# Worked Problems: Fitting an Antibody to an MqsR-Family Toxin

The target is a type II toxin-antitoxin system MqsR family toxin from Pseudomonadota; the sequence below may be a single domain of it. MqsR toxins are RNA-cutting enzymes held in check by a partner antitoxin.

Target sequence: MGFREVKSKVLTYLTQGSYDHEVRGKIDVKNLFQCGLITDEQVIGLIKQCRGSEYEVSPHHSAPSIDVHVLKPVKNGKRWYIKFYFLEPDVVFISVHESGV

The binder is an antibody Fv, made of a heavy chain (HC) and a light chain (LC).

Starting antibody, HC then LC: VH: DVQLQESGPSLVKPSQTLSLTCSVTGDSVSRNAWSWIRKFPGNRLEYMGYVNLSGEAYYNPSLKSRISITRDTSKNQYYLDLNSVTTEDTATYYCANRRLDYWGQGTLVTVSA VL: DIVLTQSPATLSVTPGNSVSLSCRASQSVGLQLHWYQQKSHESPRLLIKYASQLVSGIPSRFSGSGSGTDFTLSINSVETEDFGMYFCQQRRYFPDTFGGGTKLEIK

Modelled complex:
């Protein structure tokens, strides 16, 4: 599945509310979406601006048949890091944060 | 055709460890995230925690350090250990996937002297 | 933890009539609100996911609505097999939490 299909799919799932988050111990400052500091509408806006050159994919370390997707969109001069995988019928977010400002 | 089934003791004495097994068929334990839920007398449901695709576990803070959720991918099973039980831990225990659209049949565990 | 308050606690209905069950969250959960049915001696059964999405195999007389903090499960023309407990559940903020339930019983 290429960038355009992944982008379309995650946007559809976000719009439908079909998403979850990985909980990472006590504090998850790397997932602003999980903790409610950024809304699903804001995440949708970030992903819509993402270009194919800002996309990476790799196998999940513990479940290699599952792809992990990374989107690095730029909005208002700030780069974002958005990491997720699909676990049908949901998208599961691992990271949503500003990166390397 | 994913099926989950709980197994373990139905009676546990106070201060002991409650240990349950969930056997999964129709899916691989390593390809999903798996939950434990309990239902107290009086119909109150509590989400206890889950183990993710990496085998890392996440717990309801209400259970603090008493709970452990682990898995064995070679047996296609995952486990609940709840330490230092009291009569207030008497409940029906369910295994389920993280999304809670597949549930085991439930097993009643009574904590009594 | 997000508190989900279901009302009423018990709802008595004559088969054929329509009912609405309320679930109210202590803070916004967006669309991350799900509805379950549990009959005696059975495991919970998912009816509605993400506030309003009917699960495959669930009768169309069931519907869900709401977002944020206020959610409703509606059953049009209740049938005798619909009697039992109904729970709402949120999955937006860990730990997941459940409402206290509404018992649907024959009038």
């Amino acid at each position: 599945m290429g960038f355009r299909e992944v982008k379309s799919k995650v946007l559809t799932y976000l719009t439908q509310g079909s998403y979850d988050h990985e909980v990472r111990g006590k504090i998850d400052v790397k997932n602003l979406f999980q903790c409610g500091l950024i809304t699903d509408e804001q995440v949708i806006g970030l992903i819509k601006q993402c270009r194919g050159s800002e996309y990476e994919v790799s196998p999940h370390h513990s479940a290699p048949s599952i792809d992990v997707h990374v989107l690095k969109p730029v909005k208002n001069g700030k780069r974002w890091y958005i990491k997720f995988y699909f676990l049908e019928p949901d998208v599961v977010f691992i990271s949503v944060h500003e990166s390397g400002v | 055709d994913v099926q989950l089934q709980e197994s373990g003791p139905s009676l546990v004495k106070p201060s002991q460890t409650l240990s349950l097994t969930c056997s999964v068929t129709g899916d691989s334990v390593s390809r999903n995230a798996w939950s434990w839920i309990r239902k107290f007398p009086g119909n109150r449901l509590e989400y206890m925690g889950y183990v993710n695709l990496s085998g890392e576990a996440y717990y309801n803070p209400s259970l603090k350090s008493r709970i452990s959720i682990t898995r064995d991918t070679s047996k296609n099973q995952y486990y609940l250990d709840l330490n230092s039980v009291t009569t207030e831990d008497t409940a029906t225990y369910y295994c389920a996937n993280r999304r809670l659209d597949y549930w085991g049949q439930g097993t009643l565990v009574t904590v009594s002297a | 933890d997000i508190v989900l308050t279901q009302s009423p606690a018990t709802l008595s209905v004559t088969p054929g009539n329509s009912v609405s069950l309320s679930c109210r969250a202590s803070q916004s959960v967006g669309l991350q609100l799900h509805w379950y049915q549990q009959k005696s001696h059975e495991s919970p059964r998912l009816l509605i996911k993400y506030a309003s999405q009917l699960v495959s195999g669930i009768p169309s007389r069931f519907s869900g609505s709401g977002s944020g903090t206020d959610f409703t499960l509606s059953i049009n023309s209740v049938e005798t097999e619909d009697f039992g407990m109904y729970f709402c559940q949120q999955r937006r903020y860990f730990p997941d939490t459940f409402g206290g339930g509404t018992k649907l019983e024959i009038k």

Residues are counted sequentially along each chain as shown, not by an antibody numbering scheme. The site on the toxin combines helix residues (T15, Q16, F33, Q34, C35), strand residues (Y19, D20, H21, Y85, L87, D90) and loops (G17, S18, E22 to R24, G36, I38, H60, S62, A63, S65, I66, E88, P89). It offers acidic, basic, polar and greasy surfaces close together.

Every structure and every binding outcome here is computed, and none has been measured. The starting antibody is the first reference, and the model cannot place it on the toxin with confidence. Each mutant is compared with the reference of the moment and replaces it only if it is predicted to bind better.

## 1. HC L53F with LC Q32K

Hypothetically, would HC L53F and LC Q32K together make this binder worse at binding the target, or better?

Result: Worse, by prediction. HC L53 sits in CDR-H2 and LC Q32 in CDR-L1. The first swap trades a branched greasy side chain for a larger aromatic one; the second trades a neutral amide for a positive charge. Neither the reference nor the mutant has a trustworthy placement, so contacts cannot explain the drop or divide it between the swaps. The starting antibody remains the reference.

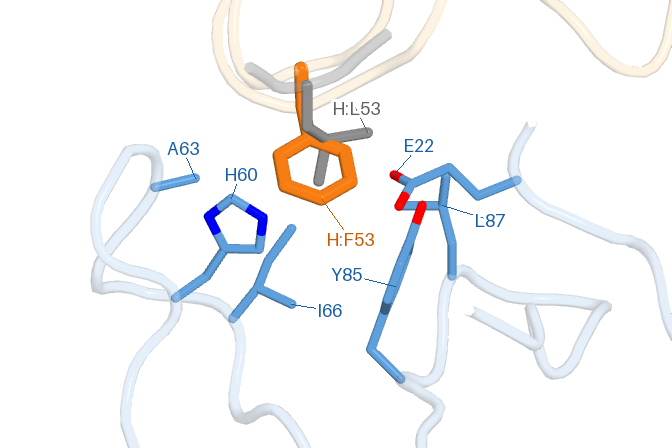
Close-up of HC L53F near target residues E22, H60, A63, I66, Y85 and L87, with the old side chain in gray, the new one in orange and the target's residues in blue. The close-ups each come from a single predicted structure, whose polar contacts are dashed; the discussion ignores those that don't recur across predictions.

## 2. HC Y50R

Assess whether the HC Y50R variant is likely to gain or lose affinity for the target.

Result: Likely to lose affinity, the model predicts. Position 50 is in CDR-H2, and the swap replaces an aromatic ring bearing a hydroxyl with a long, positively charged chain. Arginine could in principle pair with an acidic residue, but the model finds no dependable placement before or after, so no such partner can be named. The cause stays open, and the reference is unchanged.

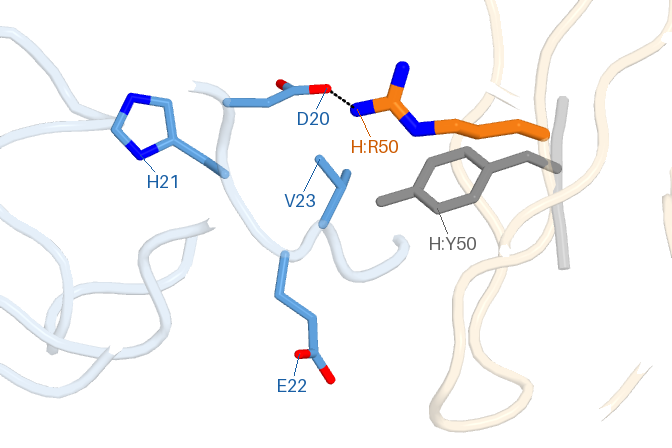
Close-up of HC Y50R near target residues D20, H21, E22 and V23.

## 3. LC Y93E

Before I put LC Y93E on the order sheet, tell me: does it hurt binding to the target?

Result: Yes, binding is predicted to suffer. LC Y93 lies in CDR-L3. Glutamate removes the aromatic ring and adds a negative charge, which may be unwelcome on a toxin surface that already carries several acidic residues. That is only an inference, since neither version is confidently docked. Y93 stays in the reference.

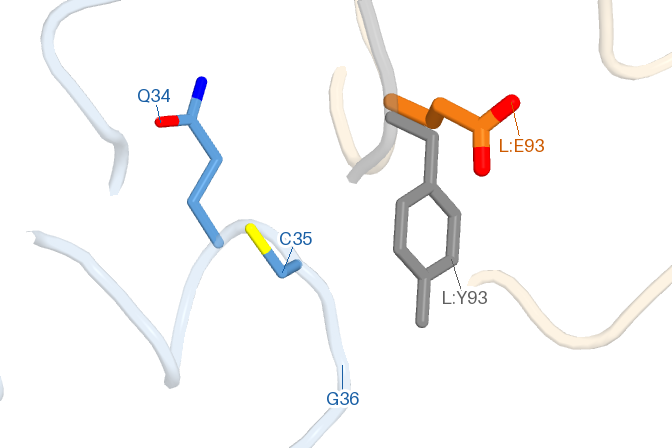
Close-up of LC Y93E near target residues Q34, C35 and G36.

## 4. HC Y58I with LC R92Q

Does combining HC Y58I with LC R92Q bring about stronger binding than that of the reference?

Result: No, binding is predicted to weaken. HC Y58 is in CDR-H2 and LC R92 in CDR-L3. Isoleucine keeps some greasy bulk but loses tyrosine's ring and hydroxyl, while glutamine keeps polarity but loses arginine's charge. Either loss could matter. The two swaps arrive together and no reliable interface is modelled, so neither can be singled out. The reference keeps both original residues.

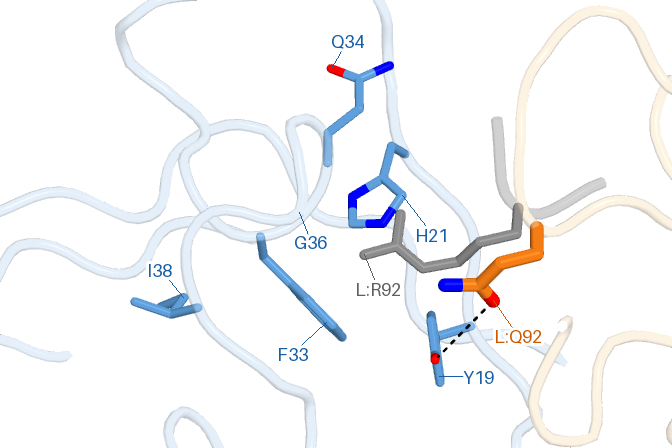
Close-up of LC R92Q near target residues Y19, H21, F33, Q34, G36 and I38.

## 5. HC S30T with HC Y50W

Would the HC S30T and Y50W variant hurt the binder's grip on the target?

Result: Yes, the prediction is weaker binding. S30, in CDR-H1, gains only a methyl group as threonine. Y50, in CDR-H2, becomes a bulkier aromatic without the tyrosine hydroxyl. The second change is the larger one chemically, but that does not prove it is to blame. With no firm placement for either antibody, the contacts are silent. The starting antibody stays in place.

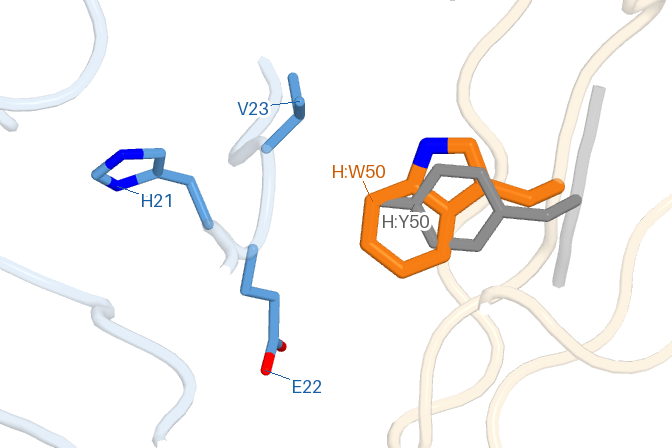
Close-up of HC Y50W near target residues H21, E22 and V23.

## 6. HC S54N

Is it true, as my colleague thinks, that the HC S54N variant of the binder binds the target more poorly than the reference? I would value your opinion.

Result: Yes, the prediction sides with your colleague. S54 is a small polar residue in CDR-H2, and asparagine is also polar but larger. Extra size could crowd a tight spot, though the model gives no settled interface in which to check this. The swap is not carried forward.

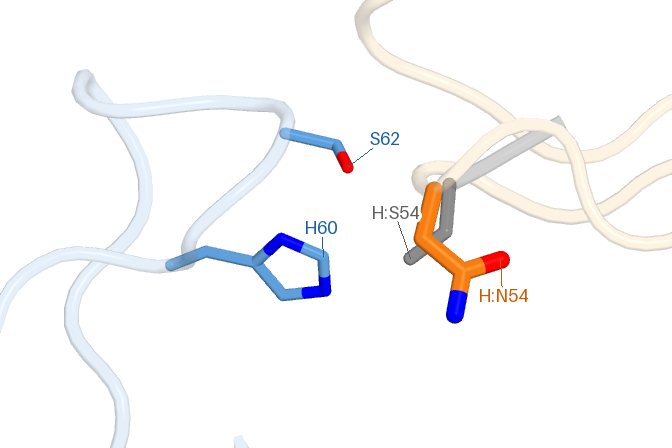
Close-up of HC S54N near target residues H60 and S62.

## 7. LC Q53L

Hypothetically, would LC Q53L make this binder worse at binding the target, or better?

Result: Worse, according to the model. Q53 belongs to CDR-L2. Leucine is similar in size to glutamine but cannot form side-chain hydrogen bonds, so a lost polar contact is a reasonable guess. It remains a guess, because both antibodies lack a confident position on the toxin. Q53 is retained.

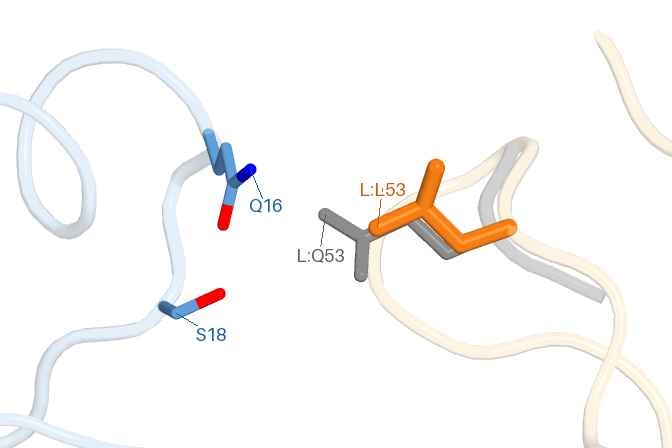
Close-up of LC Q53L near target residues Q16 and S18.

## 8. LC Y93P

Assess whether the LC Y93P variant is likely to gain or lose affinity for the target.

Result: Likely to lose affinity, on the prediction. This is the CDR-L3 position tested as glutamate in problem 3. Proline also removes the aromatic ring, and it restricts the backbone as well. Two quite different replacements now fare worse than tyrosine, which fits a role for the ring, although no dependable contacts confirm it. The reference is still the starting antibody.

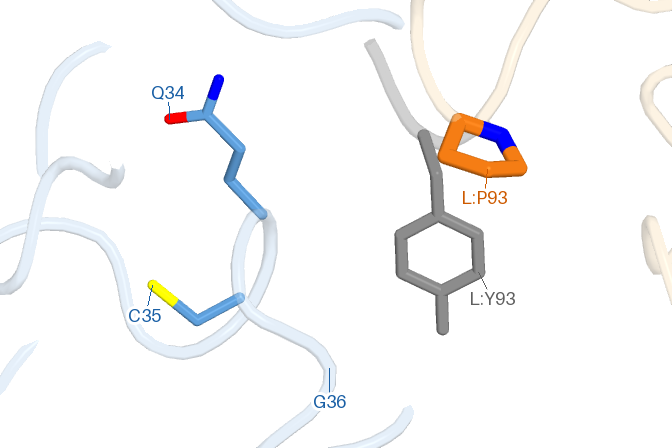
Close-up of LC Y93P near target residues Q34, C35 and G36.

## 9. HC R31L

Before I put HC R31L on the order sheet, tell me: does it hurt binding to the target?

Result: No, it is predicted to help, and by a large margin. Position 31 is in CDR-H1. With arginine there, the antibody has no confident placement; with leucine, the model finds one, and L31 rests against the target's A63. A greasy side chain probably suits this small nonpolar neighbor better than a charged one. As the only swap made, R31L earns the credit, and the mutant becomes the new reference.

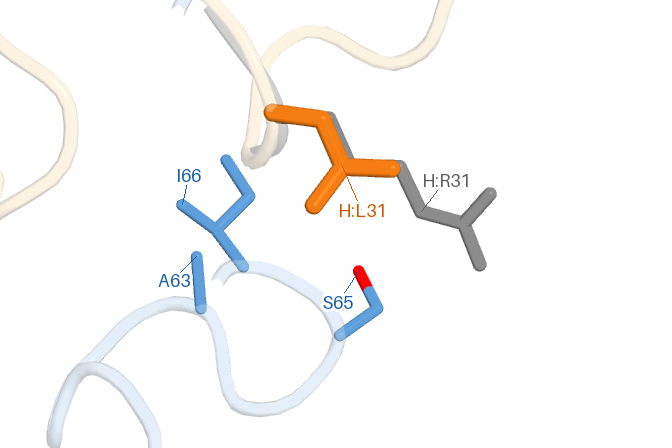
Close-up of HC R31L near target residues A63, S65 and I66.

## 10. LC Y93F

Does LC Y93F bring about stronger binding than that of the reference?

Result: No; predicted binding matches the reference. In the reference, LC Y93 makes only slight contact with the target's Q34, C35 and G36. As phenylalanine it packs against G36. The swap removes just the hydroxyl and keeps the ring, so the hydroxyl probably contributes little here. With no gain to justify a change, the reference keeps Y93.

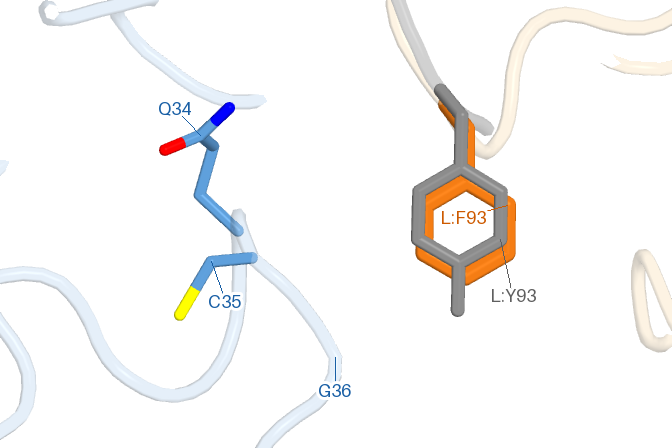
Close-up of LC Y93F near target residues Q34, C35 and G36.

## 11. HC N32V with HC L53S

Would the HC N32V and L53S variant hurt the binder's grip on the target?

Result: Yes, it is predicted to weaken binding severely. In the reference, N32 (CDR-H1) packs against the target's L87, while L53 (CDR-H2) nestles among H60, I66, Y85 and L87. The mutant loses its confident placement altogether. Serine is too small and polar to replace leucine's greasy contact, which may account for much of the loss, but N32V changes at the same time and its share is unknown. The reference stands.

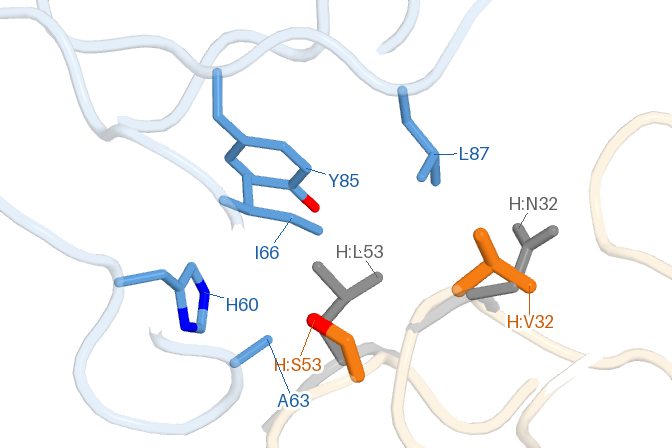
Close-up of HC L53S and N32V, with the variant laid onto the earlier design's pose, near target residues H60, A63, I66, Y85 and L87.

## 12. HC Y50F with HC S54A

Is it true, as my colleague thinks, that the HC Y50F and S54A variant of the binder binds the target more poorly than the reference? I would value your opinion.

Result: Yes, your colleague's view matches the prediction, and the drop is large. In the reference, the Y50 side chain hydrogen-bonds to the backbone of the target's V23 and also packs on that residue. S54 only grazes H60, H61 and S62. Both swaps delete a hydroxyl, and the mutant has no confident placement. Losing the Y50 hydrogen bond is a plausible cause, but the pair cannot be separated. Neither swap is kept.

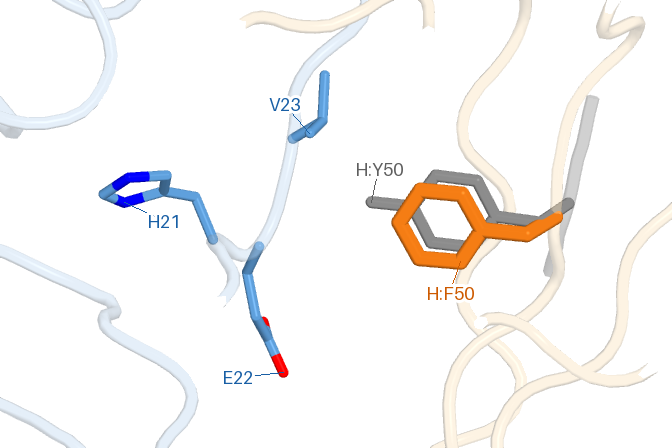
Close-up of HC Y50F near target residues H21, E22 and V23.

## 13. HC L53F

Hypothetically, would HC L53F alone make this binder worse at binding the target, or better?

Result: Much worse, by prediction. Here the swap from problem 1 is tested by itself, on the reference that carries HC L31. Leucine's contacts with the target's H60, I66, Y85 and L87 give way to a model with no reliable placement. Phenylalanine is greasy too, so greasiness alone is not enough; its larger, flat ring probably fits this pocket of contacts poorly. L53 stays.

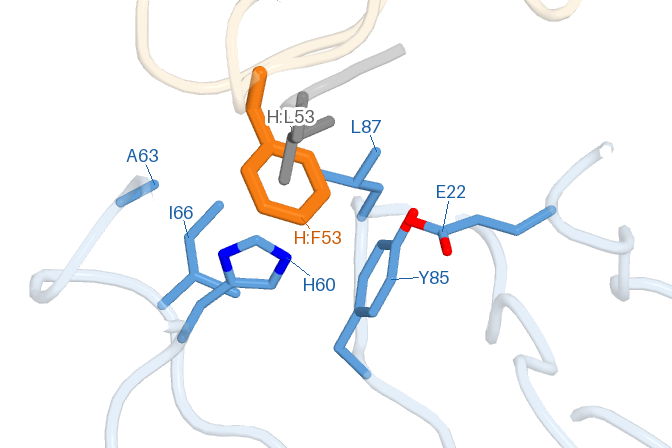
Close-up of HC L53F near target residues E22, H60, A63, I66, Y85 and L87.

## 14. HC S54D with HC Y58T

Assess whether the HC S54D and Y58T variant is likely to gain or lose affinity for the target.

Result: Likely neither; predicted affinity roughly holds. In the reference, Y58 packs on the target's V23 and R24, and its side chain hydrogen-bonds to the backbone of V23. Threonine keeps only the packing on V23. D54 places a negative charge near the target's E22, yet the similar clash between HC E56 and E22 disappears, as does packing by LC F94 on V23. These losses and reliefs may offset one another. The reference is unchanged.

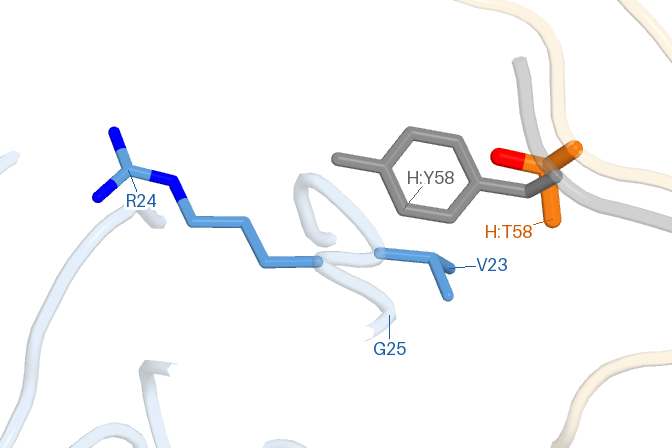
Close-up of HC Y58T near target residues V23, R24 and G25.

## 15. HC Y50M with HC L53D

Before I put HC Y50M and L53D on the order sheet, tell me: do they hurt binding to the target?

Result: Yes, binding is predicted to suffer badly. The reference's Y50 holds V23 by packing and a hydrogen bond, and its L53 covers H60, I66, Y85 and L87. Methionine cannot supply tyrosine's hydroxyl, and aspartate puts a charge where leucine made greasy contact. Both changes look unfavorable, and the confident placement is gone, but the trial does not show which does more harm. Both original residues remain.

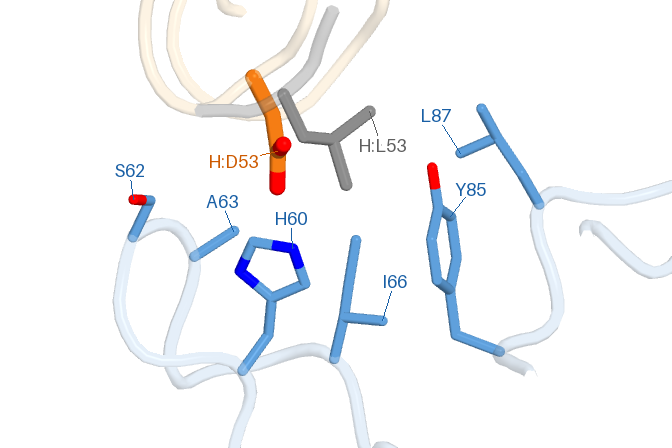
Close-up of HC L53D, with the variant laid onto the earlier design's pose, near target residues H60, S62, A63, I66, Y85 and L87.

## 16. HC Y50R with LC Y50Q

Does combining HC Y50R with LC Y50Q bring about stronger binding than that of the reference?

Result: Yes, much stronger binding is predicted. HC Y50 gives up its contacts with the target's V23, and R50 forms a salt bridge with D20, an attraction of opposite charges. In CDR-L2, LC Y50 had packed on G17 and S18 and hydrogen-bonded to D90; Q50 instead packs on G17 and hydrogen-bonds to its backbone. Elsewhere, HC R98 gains contacts with L87 and D90, while HC N32 loses L87 and HC R99 loses its packing on D90.

The salt bridge is a likely contributor, but HC Y50R alone was predicted worse on the starting antibody. The benefit may depend on HC L31, LC Q50 or both. This mutant, with both swaps, is the new reference.

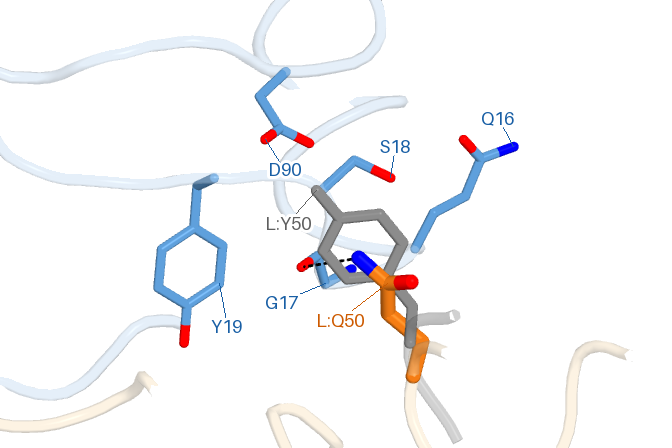
Close-up of LC Y50Q near target residues Q16, G17, S18, Y19 and D90.

## 17. HC A33L with HC Y58E

Would the HC A33L and Y58E variant hurt the binder's grip on the target?

Result: No, it is predicted to improve it, by a plain margin. In CDR-H1, A33 only brushes the target's L87; L33 makes similarly light contact with E22, V23, Y85 and L87. In CDR-H2, E58 keeps the packing on V23 that Y58 had, and its side chain adds a hydrogen bond to the backbone of R24. HC N52 now hydrogen-bonds to E22 and HC S54 to S62, although HC L53 loses its packing on A63 and I66, and LC F94 its packing on V23.

The new polar contacts probably outweigh the lost packing, but the two swaps are not tested apart. Both enter the reference.

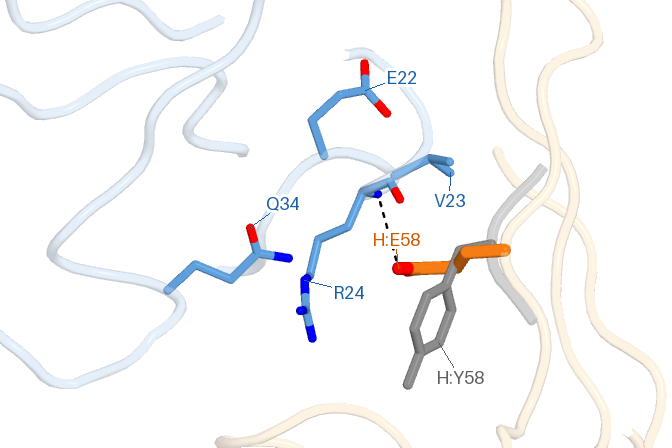
Close-up of HC Y58E near target residues E22, V23, R24 and Q34.

## 18. HC L53H with LC F94I

Is it true, as my colleague thinks, that the HC L53H and LC F94I variant of the binder binds the target more poorly than the reference? I would value your opinion.

Result: Yes, your colleague is right as far as the prediction goes, and the loss is large. HC L53 packs on the target's H60 and Y85. H53 still packs on H60 and gains a hydrogen bond to Y85. LC F94, in CDR-L3, has faint contact with R24, and I94 has equally faint contact with Q34. These modest shifts do not explain so steep a fall, nor say which swap causes it. The reference keeps L53 and F94.

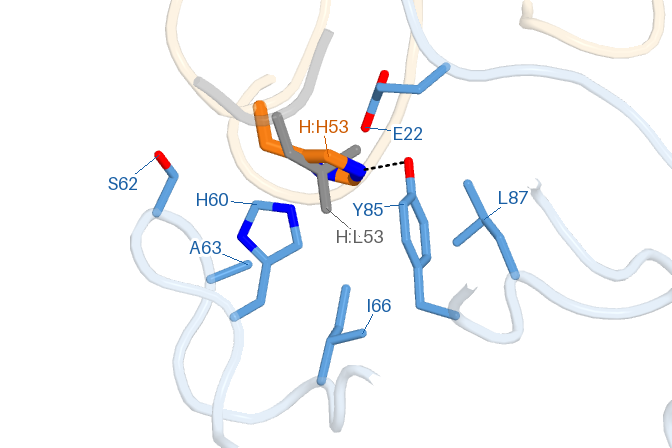
Close-up of HC L53H near target residues E22, H60, S62, A63, I66, Y85 and L87.

## The overall best

The best design is the mutant from problem 17. It differs from the starting antibody by HC R31L, A33L, Y50R and Y58E, and by LC Y50Q. It is predicted to bind far better than the start, with a confidently modelled interface.

Final antibody, HC then LC: VH: DVQLQESGPSLVKPSQTLSLTCSVTGDSVSLNLWSWIRKFPGNRLEYMGRVNLSGEAEYNPSLKSRISITRDTSKNQYYLDLNSVTTEDTATYYCANRRLDYWGQGTLVTVSA VL: DIVLTQSPATLSVTPGNSVSLSCRASQSVGLQLHWYQQKSHESPRLLIKQASQLVSGIPSRFSGSGSGTDFTLSINSVETEDFGMYFCQQRRYFPDTFGGGTKLEIK

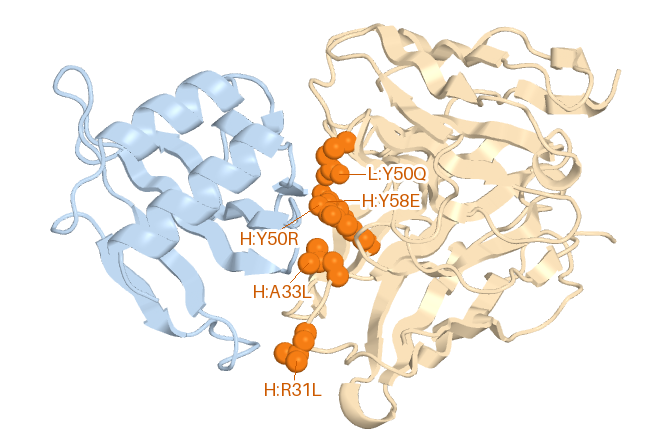
The whole final complex, with the target in pale blue, the binder in pale orange and the side chains that differ from the start as orange spheres.

## What this target wants from a binder

The predictions favor positive charge facing the toxin's acidic D20 and D90. In the final model, HC R50 and LC R91 form salt bridges with D20, HC R99 with D90, and HC R98 with both. HC R50 comes with a caution: it failed on the starting antibody and succeeded only later, alongside LC Q50. Tryptophan, phenylalanine and methionine at that position also fared worse, though always with a second swap.

HC 53 calls for leucine, which packs on H60 and Y85. Phenylalanine alone is predicted to be much worse, and serine, aspartate and histidine all lost in combinations. HC 31 favors leucine over arginine, the clearest single-swap gain, even though its contact with A63 is absent from the final model.

Around E22 to R24, polar side chains that can also pack look useful. HC N52 reaches E22, and HC E58 holds V23 and the backbone of R24, though E58 was tested only together with A33L. HC S54 is best left as a small polar residue that can reach S62: asparagine was worse, alanine lost in a pair, and aspartate was neutral in another.

On the light chain, position 93 wants an aromatic ring. Tyrosine and phenylalanine are predicted to be equivalent, while glutamate and proline are worse. Q32, Q50 and Q53 hydrogen-bond to the backbone of the G17 and Q16 stretch, and swapping Q53 for leucine is unfavorable. R92 packs on Y19 and F33 and bonds to the backbone of F33 and Q34, so it is worth keeping, although its one replacement was tested only in a pair.

What to avoid, then, is altering HC L53, removing the ring at LC 93, or giving up polar reach at LC 53. These remain computed preferences, and only an experiment can show whether the antibody binds.